Shaping a minibinder against bacterial thymidylate kinase

The site on bacterial thymidylate kinase poses a problem of mixed chemistry. Lysine and arginine side chains lie close to acidic ones, and aromatic rings sit among them, some on helices and some on loops. A binder has to cover the nonpolar surfaces while compensating charged groups for the water it displaces.

The target sequence: MRRGLFITFEGPEGAGKTTVIRAVAEHLRQRGYNVVLTREPGGTPIGDQIRTVLLSPDNNAMHPETELLLFSAARAQHVRERILPALEEGAIVLCDRFADSTLAYQGYGRGLDLPALHAITQFATGGLTPDLTILLDIDPAQGLARRRAASAQGAEWNRIDNDELALHQRVREGYLRLAAENPERWVVVDASAPVDDVIAQVIAAIEEHLKKKA

The starting binder, 91 residues long: HSPWSTMALAYSLDLVELMAYEFAEFAKKYIGVELTHEQAEKTSSFILEKYIYELYNFSSGEAIREWFEKNKDNKAFMDAVRDFLRKHILQ

In silico complex, binder last:
């Protein structure tokens, strides 16, 4: 049985990753592929407990180094318990965020040491790299406008300020740099386009990648 | 500034989007309204805020769907949701 395909989806919040991933999964299943949908942090019983610590509203004092290591621990479990076995069975794995999120947000965004992040990532993943990474690229100001509309009720978890905009600009530039450094693995899609056009572009990129592997 | 870490905030907003798909189906089935995705996101944001400690760690549409199904007979939940829809979405 041929090894499956590991496809990851990256991008800032408000880019529509969930919508795109759902449409892609439906398309591939209609084509007869075995599709595993997963996301980080979590995807395993141990990883889901780590997710609870990472995302709890009570843990807002968490240091960036702690956050990084907990994401990496969940990722180590996720790779070995779920992703690799699915790939060995020939599945297409669609993963909403992976190690590149850590590099973009905590590396480029927060300024944590990139050589350390690359070393931690290599150790956590055991060297597993996506076959294809879809970057849903959107101007962070546009994503911020979407968040303001959704948070008209002033939810604390949804608050946004100018420091967050600057952070997200660095994250976007970080993603674009990662894509430029590995153009054969990355496909950059303009997520400001109509959603049906975004879906069609992503499906076309995946189908082309599948033809090359056939 | 934000009470959340950068990644926790990003994942909470990703969660709202996932919830929106499940809530749109729930609203159609049990409330009898068809919502745009934006309307479903806005309502899901309200629901997440109100029930944050039950929902914040969810990572799958299936778990979210089951949570909504469990709450279809929860009068406090349904009244709050219908009131929010009437006051902020459908007017």
């Amino acid at each position: 049985m041929r090894r499956g395909l590991f496809i990851t989806f990256e991008g800032p919040e408000g880019a529509g990753k969930t919508t795109v991933i759902r449409a892609v999964a439906e398309h591939l299943r209609q084509r007869g592929y075995n599709v595993v949908l997963t996301r980080e942090p979590g995807g395993t019983p141990i990883g889901d407990q780590i997710r609870t610590v990472l995302l709890s509203p009570d843990n807002n004092a968490m240091h960036p180094e702690t956050e990084l290591l907990l994401f990496s621990a969940a990722r180590a479990q996720h790779v070995r318990e779920r992703i690799l076995p699915a790939l060995e069975e020939g599945a297409i794995v669609l993963c909403d965020r992976f190690a590149d999120s850590t590099l973009a947000y905590q590396g480029y965004g927060r300024g944590l040491d990139l050589p350390a992040l690359h070393a931690i990532t290599q150790f956590a993943t055991g060297g597993l790299t996506p076959d294809l990474t879809i970057l849903l690229d959107i101007d962070p100001a546009q994503g911020l406008a979407r968040r303001r509309a959704a948070s008209a009720q002033g939810a604390e978890w949804n608050r946004i300020d100018n420091d967050e905009l600057a952070l997200h600009q660095r994250v976007r530039e970080g993603y674009l740099r990662l894509a430029a450094e590995n153009p054969e693995r990355w496909v950059v899609v303009d997520a400001s386009a109509p959603v049906d056009d975004v879906i069609a572009q992503v499906i076309a990129a995946i189908e082309e990648h599948l033809k090359k592997k056939a | 500034h934000s009470p959340w870490s950068t990644m926790a905030l990003a994942y909470s907003l990703d969660l709202v989007e996932l919830m929106a798909y499940e809530f749109a189906e729930f609203a159609k089935k049990y409330i009898g309204v068809e919502l745009t995705h934006e309307q479903a996101e806005k309502t899901s944001s309200f629901i997440l805020e109100k029930y944050i400690y039950e929902l914040y760690n969810f990572s799958s549409g299936e778990a979210i769907r089951e949570w909504f199904e469990k709450n279809k007979d929860n009068k406090a939940f349904m009244d709050a949701v219908r009131d929010f829809l009437r006051k902020h979405i459908l007017q």

All structures and effects on binding described here are computed, and none has been tested by experiment. The binder meets the target mainly through its first two helices and the adjoining loops. Each mutant is made from the best design so far, the incumbent, and compared with it.

The first mutant combines S5Y, in the loop before helix 1, with Y11Q in that helix. Binder S5 hydrogen-bonds to target E67, while Y11 lies against target E40, P41, L55, F71 and R97. The predicted takeaway for the pair is that binding holds about steady, so the start remains the incumbent. The binder shifts position, leaving Y5 grazing target R148 and E164. Q11 meets target F71 and Y105 and hydrogen-bonds to Q106 and, through its own backbone, R97. These contacts may offset those lost.

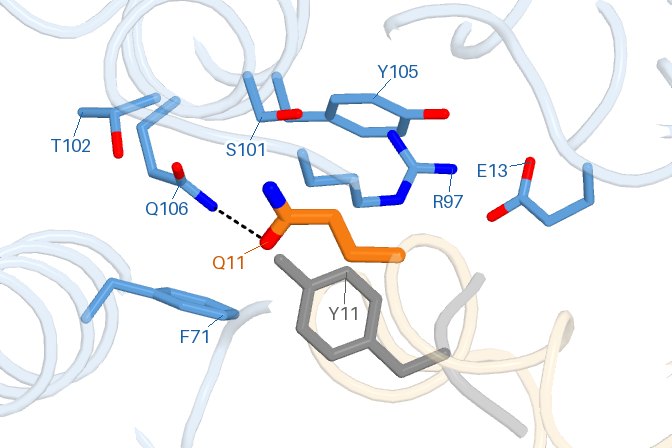
Y11Q near target F71, R97, Y105 and Q106, with the old side chain gray, the new one orange and target residues blue. Dashes in these pictures mark polar contacts in a single prediction; only those that persist from model to model count as bonds in the text.

Next comes L9K in helix 1, where the leucine rests on target W157. With the incumbent as the baseline, predicted affinity stays about level, and the replacement is set aside. The lysine still touches target W157, adds N158, hydrogen-bonds to the R159 backbone and forms a salt bridge with E164. The cost of drawing charges out of water may cancel the value of pairing them.

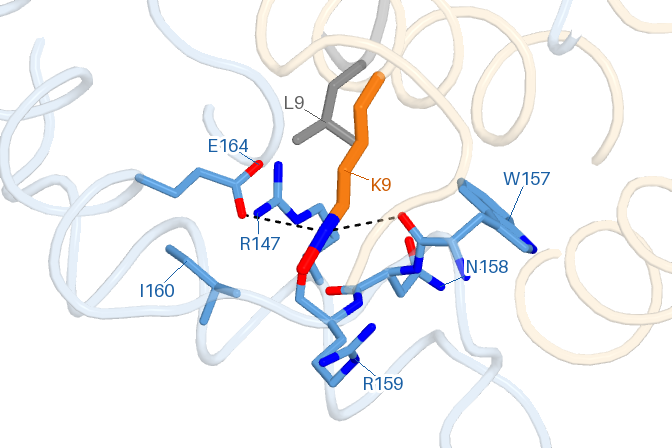
L9K beside target W157, N158, R159 and E164.

S12L and L13F alter neighbors in helix 1. Both original residues touch target W157, and L13 also reaches target E13 and R147. Bearing these replacements, the binder is predicted to bind far more strongly, and it becomes the incumbent. L12 only brushes target L55 and W157, while F13 keeps the leucine's partners and adds A150. Elsewhere, binder W4 gains a hydrogen bond to the target L55 backbone, and M7 trades target E67 for S101 and Q106. Fuller nonpolar packing is a plausible cause, though neither replacement can be credited alone.

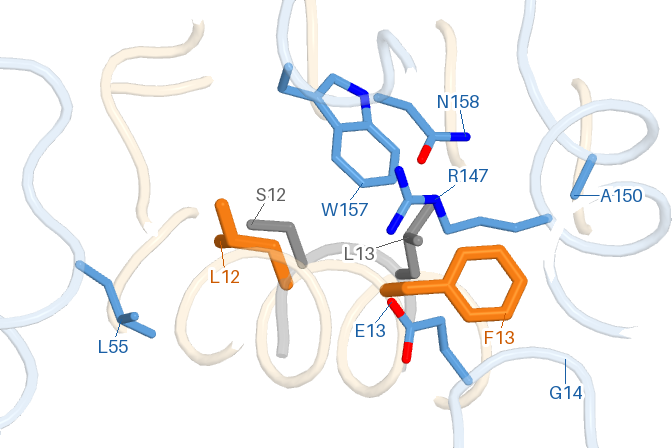
S12L and L13F with target E13, L55, R147, A150 and W157.

M7Q in helix 1 is paired with L48F in helix 2. The methionine nestles among target F71, S101, Y105 and Q106, and the leucine touches target W157. The expected effect on affinity is detrimental, and the pair is dropped. Q7 retains all but target S101, and F48 still meets W157. A polar amide may suit the aromatic surroundings less well than methionine, or the larger ring at binder position 48 may fit awkwardly.

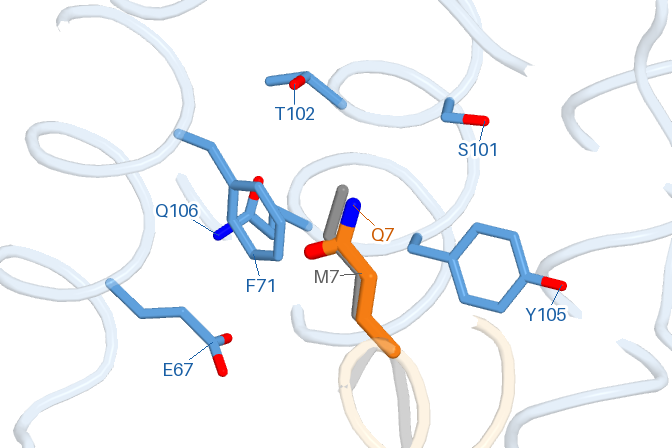
M7Q among target F71, S101, Y105 and Q106.

N57P changes the loop after helix 2, where the asparagine hydrogen-bonds to target T52 and, through its backbone, to R51. The takeaway from the prediction is that binding barely moves, so N57 stays. Proline preserves the backbone bond and still touches target T52, but cannot hydrogen-bond with its side chain. Either that bond is worth little, or a stiffer loop makes up for it.

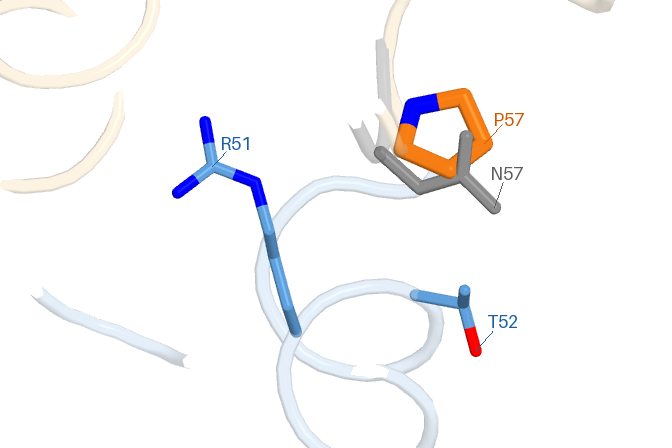
N57P next to target R51 and T52.

F46S and L48Y both fall in helix 2, where F46 skims target A152 and L48 leans on target W157. Relative to the incumbent, the pair lowers predicted affinity and is not kept. Neither new residue holds a steady target contact, and binder S45 loses its hydrogen bond to the target A152 backbone. Both mutants with a ring at position 48 have fared worse, which suggests that leucine fits better, but each carries a second replacement. Removing F46 could also loosen the binder's own packing.

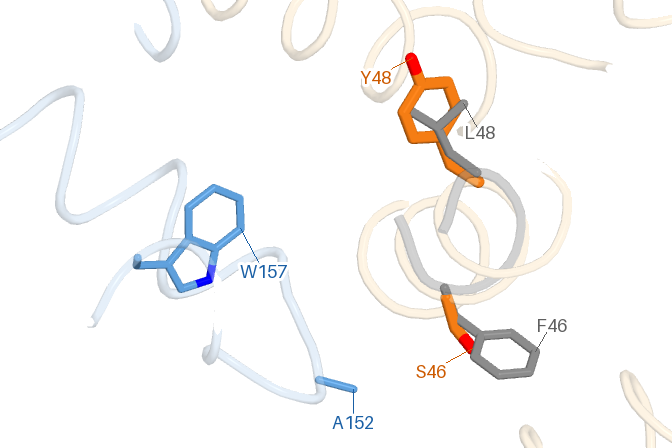
F46S and L48Y with target A152 and W157.

F13K and L18E put charges into helix 1. F13 lies against target E13, R147, A150 and W157, and L18 against target R39. So altered, the binder is expected to bind with about the same strength, and the incumbent stands. K13 keeps much of the packing, presumably through its hydrocarbon stem, but brings a positive charge near target R147. E18 forms salt bridges with target R22 and R39. A gain at one position could be masking a loss at the other.

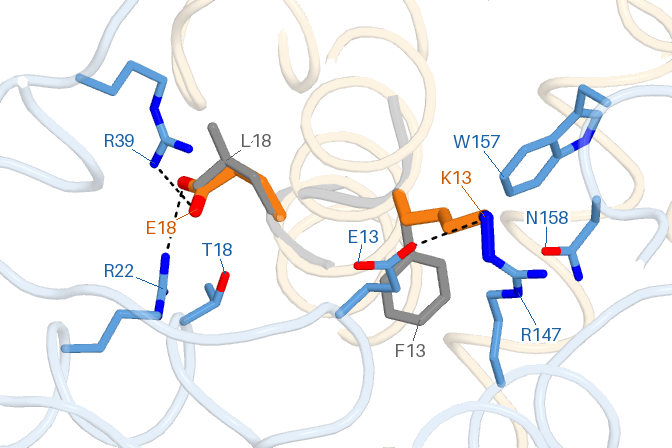
F13K and L18E amid target E13, R22, R39, R147 and W157.

E41M replaces a helix 2 glutamate that touches target A150. No appreciable effect on affinity is expected, and the glutamate is retained. Methionine makes the same contact, suggesting that this small patch cares little about charge.

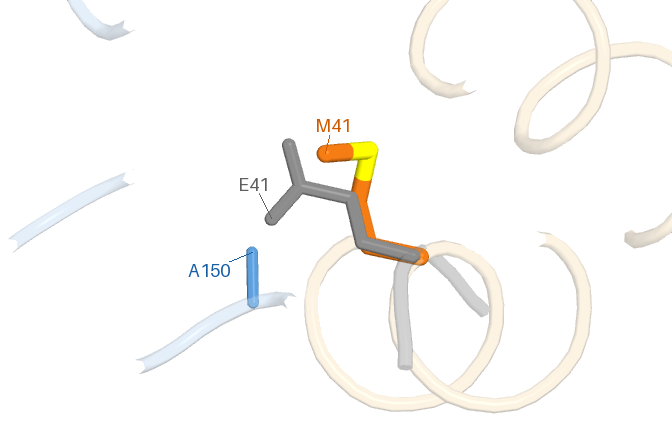
E41M beside target A150.

L9K is now made in the incumbent carrying L12 and F13, where L9 only lightly contacts target R147, W157 and E164. The computed takeaway is again steady binding, and the incumbent is unchanged. The lysine bonds to the target R159 backbone and pairs with E164, but also approaches the positive R147. Repulsion and lost hydration may use up the benefit of the salt bridge.

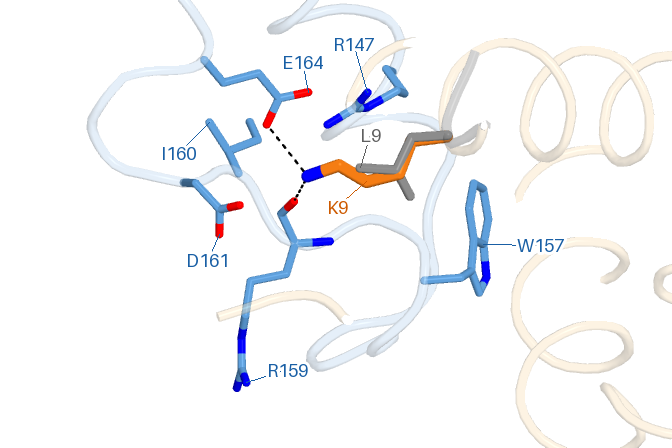
L9K near target R147, R159, D161 and E164.

S5K and F13S replace the loop serine that hydrogen-bonds to target E67 and the helix 1 ring that touches target E13, R147, A150 and W157. Against the incumbent, predicted affinity falls sharply, and the mutant is discarded. K5 hardly reaches target E67, and S13 loses A150 and W157. Earlier mutants tolerated losing either the E67 bond or the ring, but lysine at binder position 13 still reached target W157. Serine may simply be too short, although S5K could share the blame.

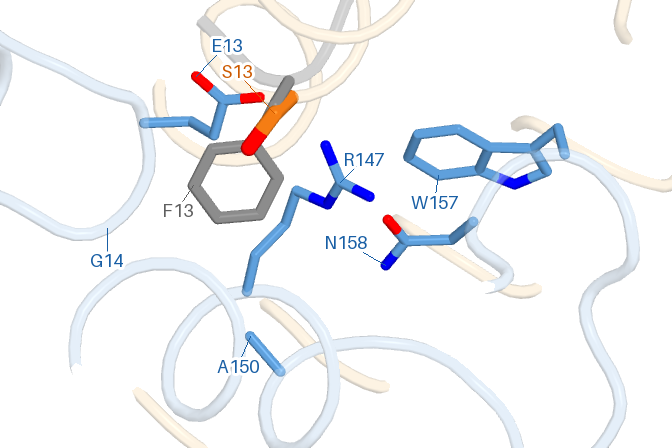
F13S with target E13, R147, A150 and W157.

K42Q changes a helix 2 lysine that hovers at the edge of target residues A149 to A152. With glutamine there, the binder is modelled as binding about equally well, so K42 remains. Q42 hydrogen-bonds to the target A149 backbone and makes a backbone-to-backbone bond with A150, while binder S45 loses its bond to target A152. This looks like an even exchange.

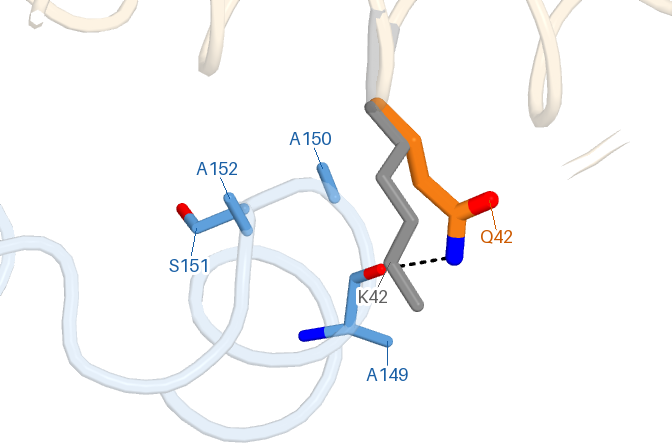
K42Q along target A149, A150, S151 and A152.

E49F places a ring in helix 2 where glutamate touches target A155. The predicted effect on affinity is negligible, and the replacement is left out. F49 reaches target W157, but binder F13 swaps target A150 for N158, and S45 loses its bond to target A152. Extra contact with the tryptophan may be offset by these rearrangements.

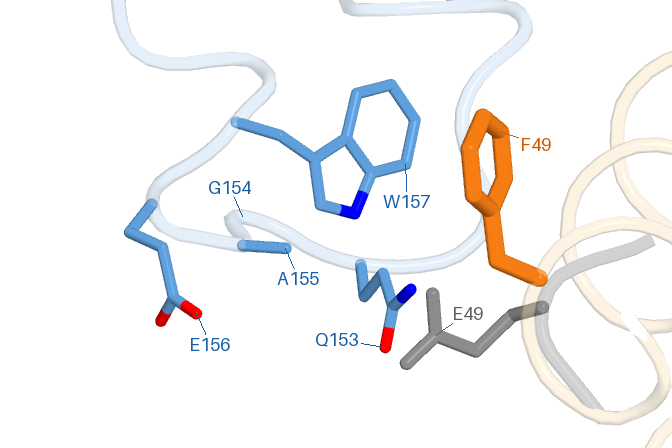
E49F near target A155, E156 and W157.

D14Y replaces a helix 1 aspartate that forms salt bridges with target K17 and R97, close to the like-charged D96. Here the takeaway is that predicted binding deteriorates severely, and D14 stays. Tyrosine rests on target R39 and makes neither bridge, while binder W4 and S5 lose their hydrogen bonds to target L55 and E67. A compact negative charge between two positive groups probably anchors this helix, and new packing does not appear to replace it.

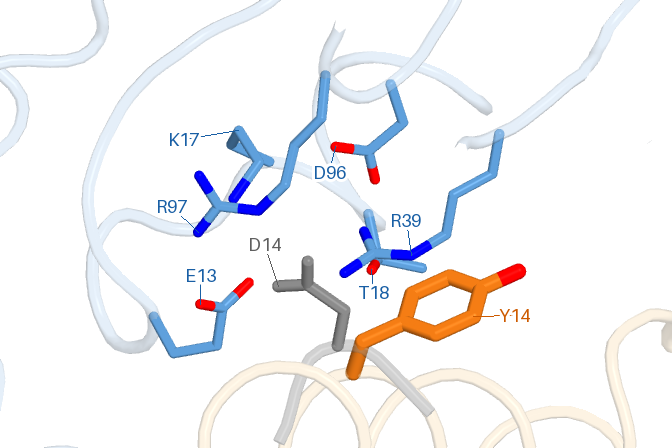
D14Y among target K17, R39, D96 and R97.

Y53R alters a helix 2 tyrosine that lies against target P57 and hydrogen-bonds to D58. Compared with the incumbent, computed affinity stays near baseline, and tyrosine is kept. Arginine also covers target P57 and forms a salt bridge with D58. Each side chain offers a nonpolar stretch and a polar tip, which may explain their equivalence.

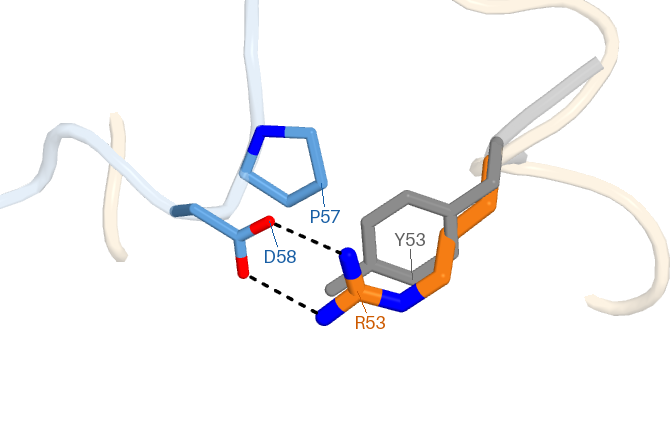
Y53R beside target P57 and D58.

L9K in helix 1 now joins N57P and F58L in the loop after helix 2. L9 grazes target R147, W157 and E164, N57 hydrogen-bonds to target T52, and both loop residues bond to target R51 through their backbones. Carrying all three replacements, the binder is predicted to bind more strongly and becomes the incumbent. K9 again engages target R159 and E164. Binder P57 touches target T52, L58 keeps the bond to target R51, and binder Y56 gains hydrogen bonds to both. The loop may be better seated. L9K and N57P were each neutral alone, so the gain could come from F58L or from the combination.

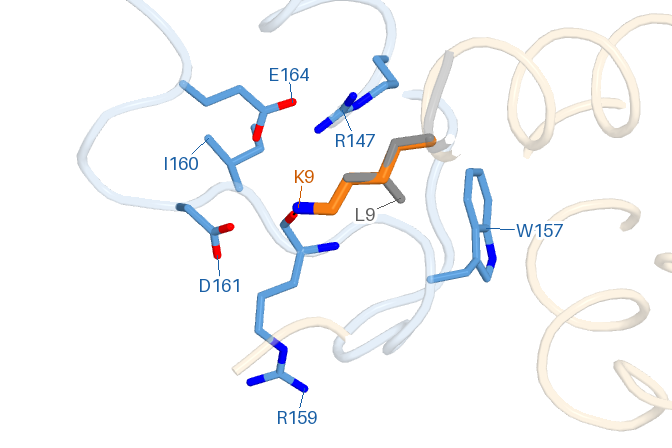
L9K with target R147, W157, R159 and E164.

K42R exchanges one positive side chain for another in helix 2, where the lysine now touches target S151. Essentially no effect on affinity is expected, and the incumbent holds. Arginine contacts target A150 instead, and binder S45 settles against target A152. As with glutamine, the result suggests that this position accommodates various long polar side chains.

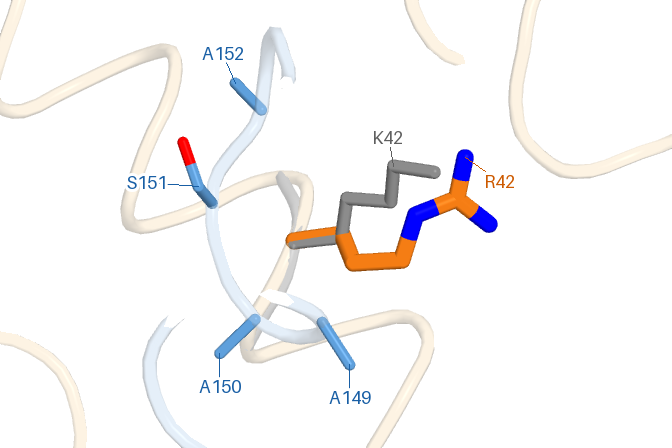
K42R near target A150, S151 and A152.

Y56I changes the end of helix 2, where tyrosine spans target T52, L55, S56 and P57 and hydrogen-bonds to R51 and the T52 backbone. Taking the incumbent as the baseline, it raises predicted affinity and is carried forward. Isoleucine gives up target P57 and the hydrogen bond to T52 while keeping the rest, so local contacts do not explain the gain. The binder may sit better overall, since its T6 now reaches target H168, and its K42 and S45 gain hydrogen bonds to target A150 and W157, respectively.

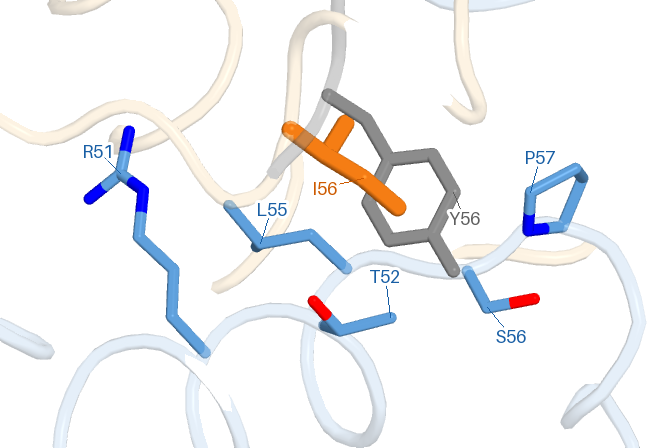
Y56I with target R51, T52, L55, S56 and P57.

F13I, I56Y and P57D are made together. In helix 1, F13 touches target E13, R147, A150 and W157. At the end of helix 2, I56 lies against target T52, L55 and S56, while binder P57 skims target D48, R51 and T52. This mutant is expected to bind less strongly and is rejected. I13 trades target A150 for N158, Y56 regains target P57, and D57 hydrogen-bonds to target R51 and T52. Undoing the favorable Y56I probably contributes, though the three effects cannot be separated.

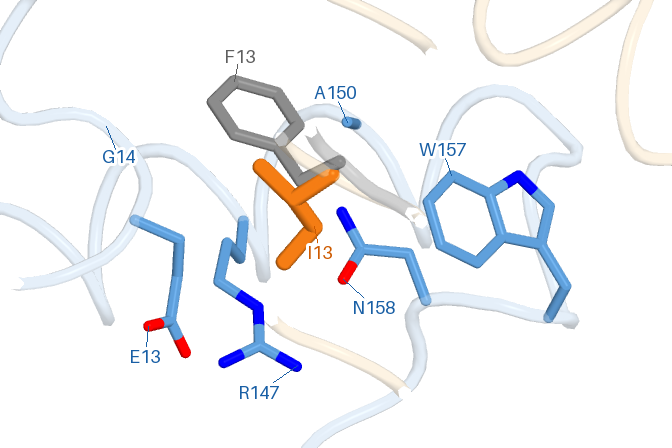
F13I among target E13, R147, A150, W157 and N158.

The best design overall carries L9K, S12L, L13F, Y56I, N57P and F58L. Its interface is modelled with confidence, and it is predicted to bind far better than the start.

Its sequence: HSPWSTMAKAYLFDLVELMAYEFAEFAKKYIGVELTHEQAEKTSSFILEKYIYELIPLSSGEAIREWFEKNKDNKAFMDAVRDFLRKHILQ

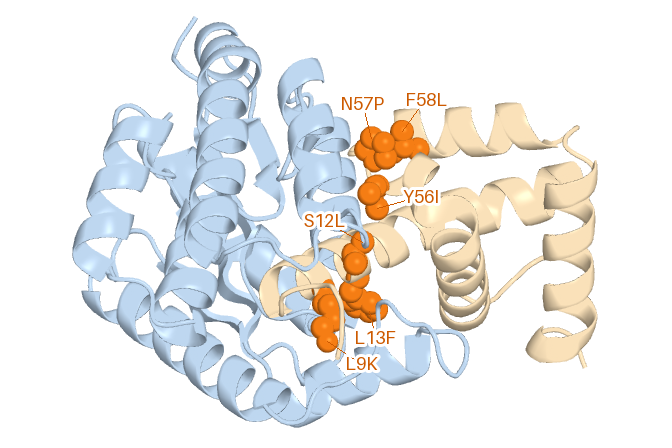
The whole final complex, with the target pale blue, the binder pale orange and side chains that differ from the start as orange spheres.

The predictions favor a binder whose first helix combines a well-placed charge with nonpolar bulk. That means aspartate at position 14 between target K17 and R97, and leucine and phenylalanine together at 12 and 13 beside target W157. Methionine at 7, against target F71 and Y105, and leucine at 48, against W157, also seem worth keeping, although that evidence comes from paired replacements. Near target R51 and T52, the preference is for isoleucine at 56, followed by proline and leucine, the latter two having helped in company with lysine at 9.

Binder positions 41, 42, 49 and 53 tolerate the alternatives tried, and an added salt bridge or hydrogen bond does not by itself ensure higher predicted affinity. The predictions argue most clearly against exchanging the charge at 14 for a bulky neutral ring. More tentatively, they disfavor a very short side chain at 13, a polar one at 7 and an aromatic one at 48.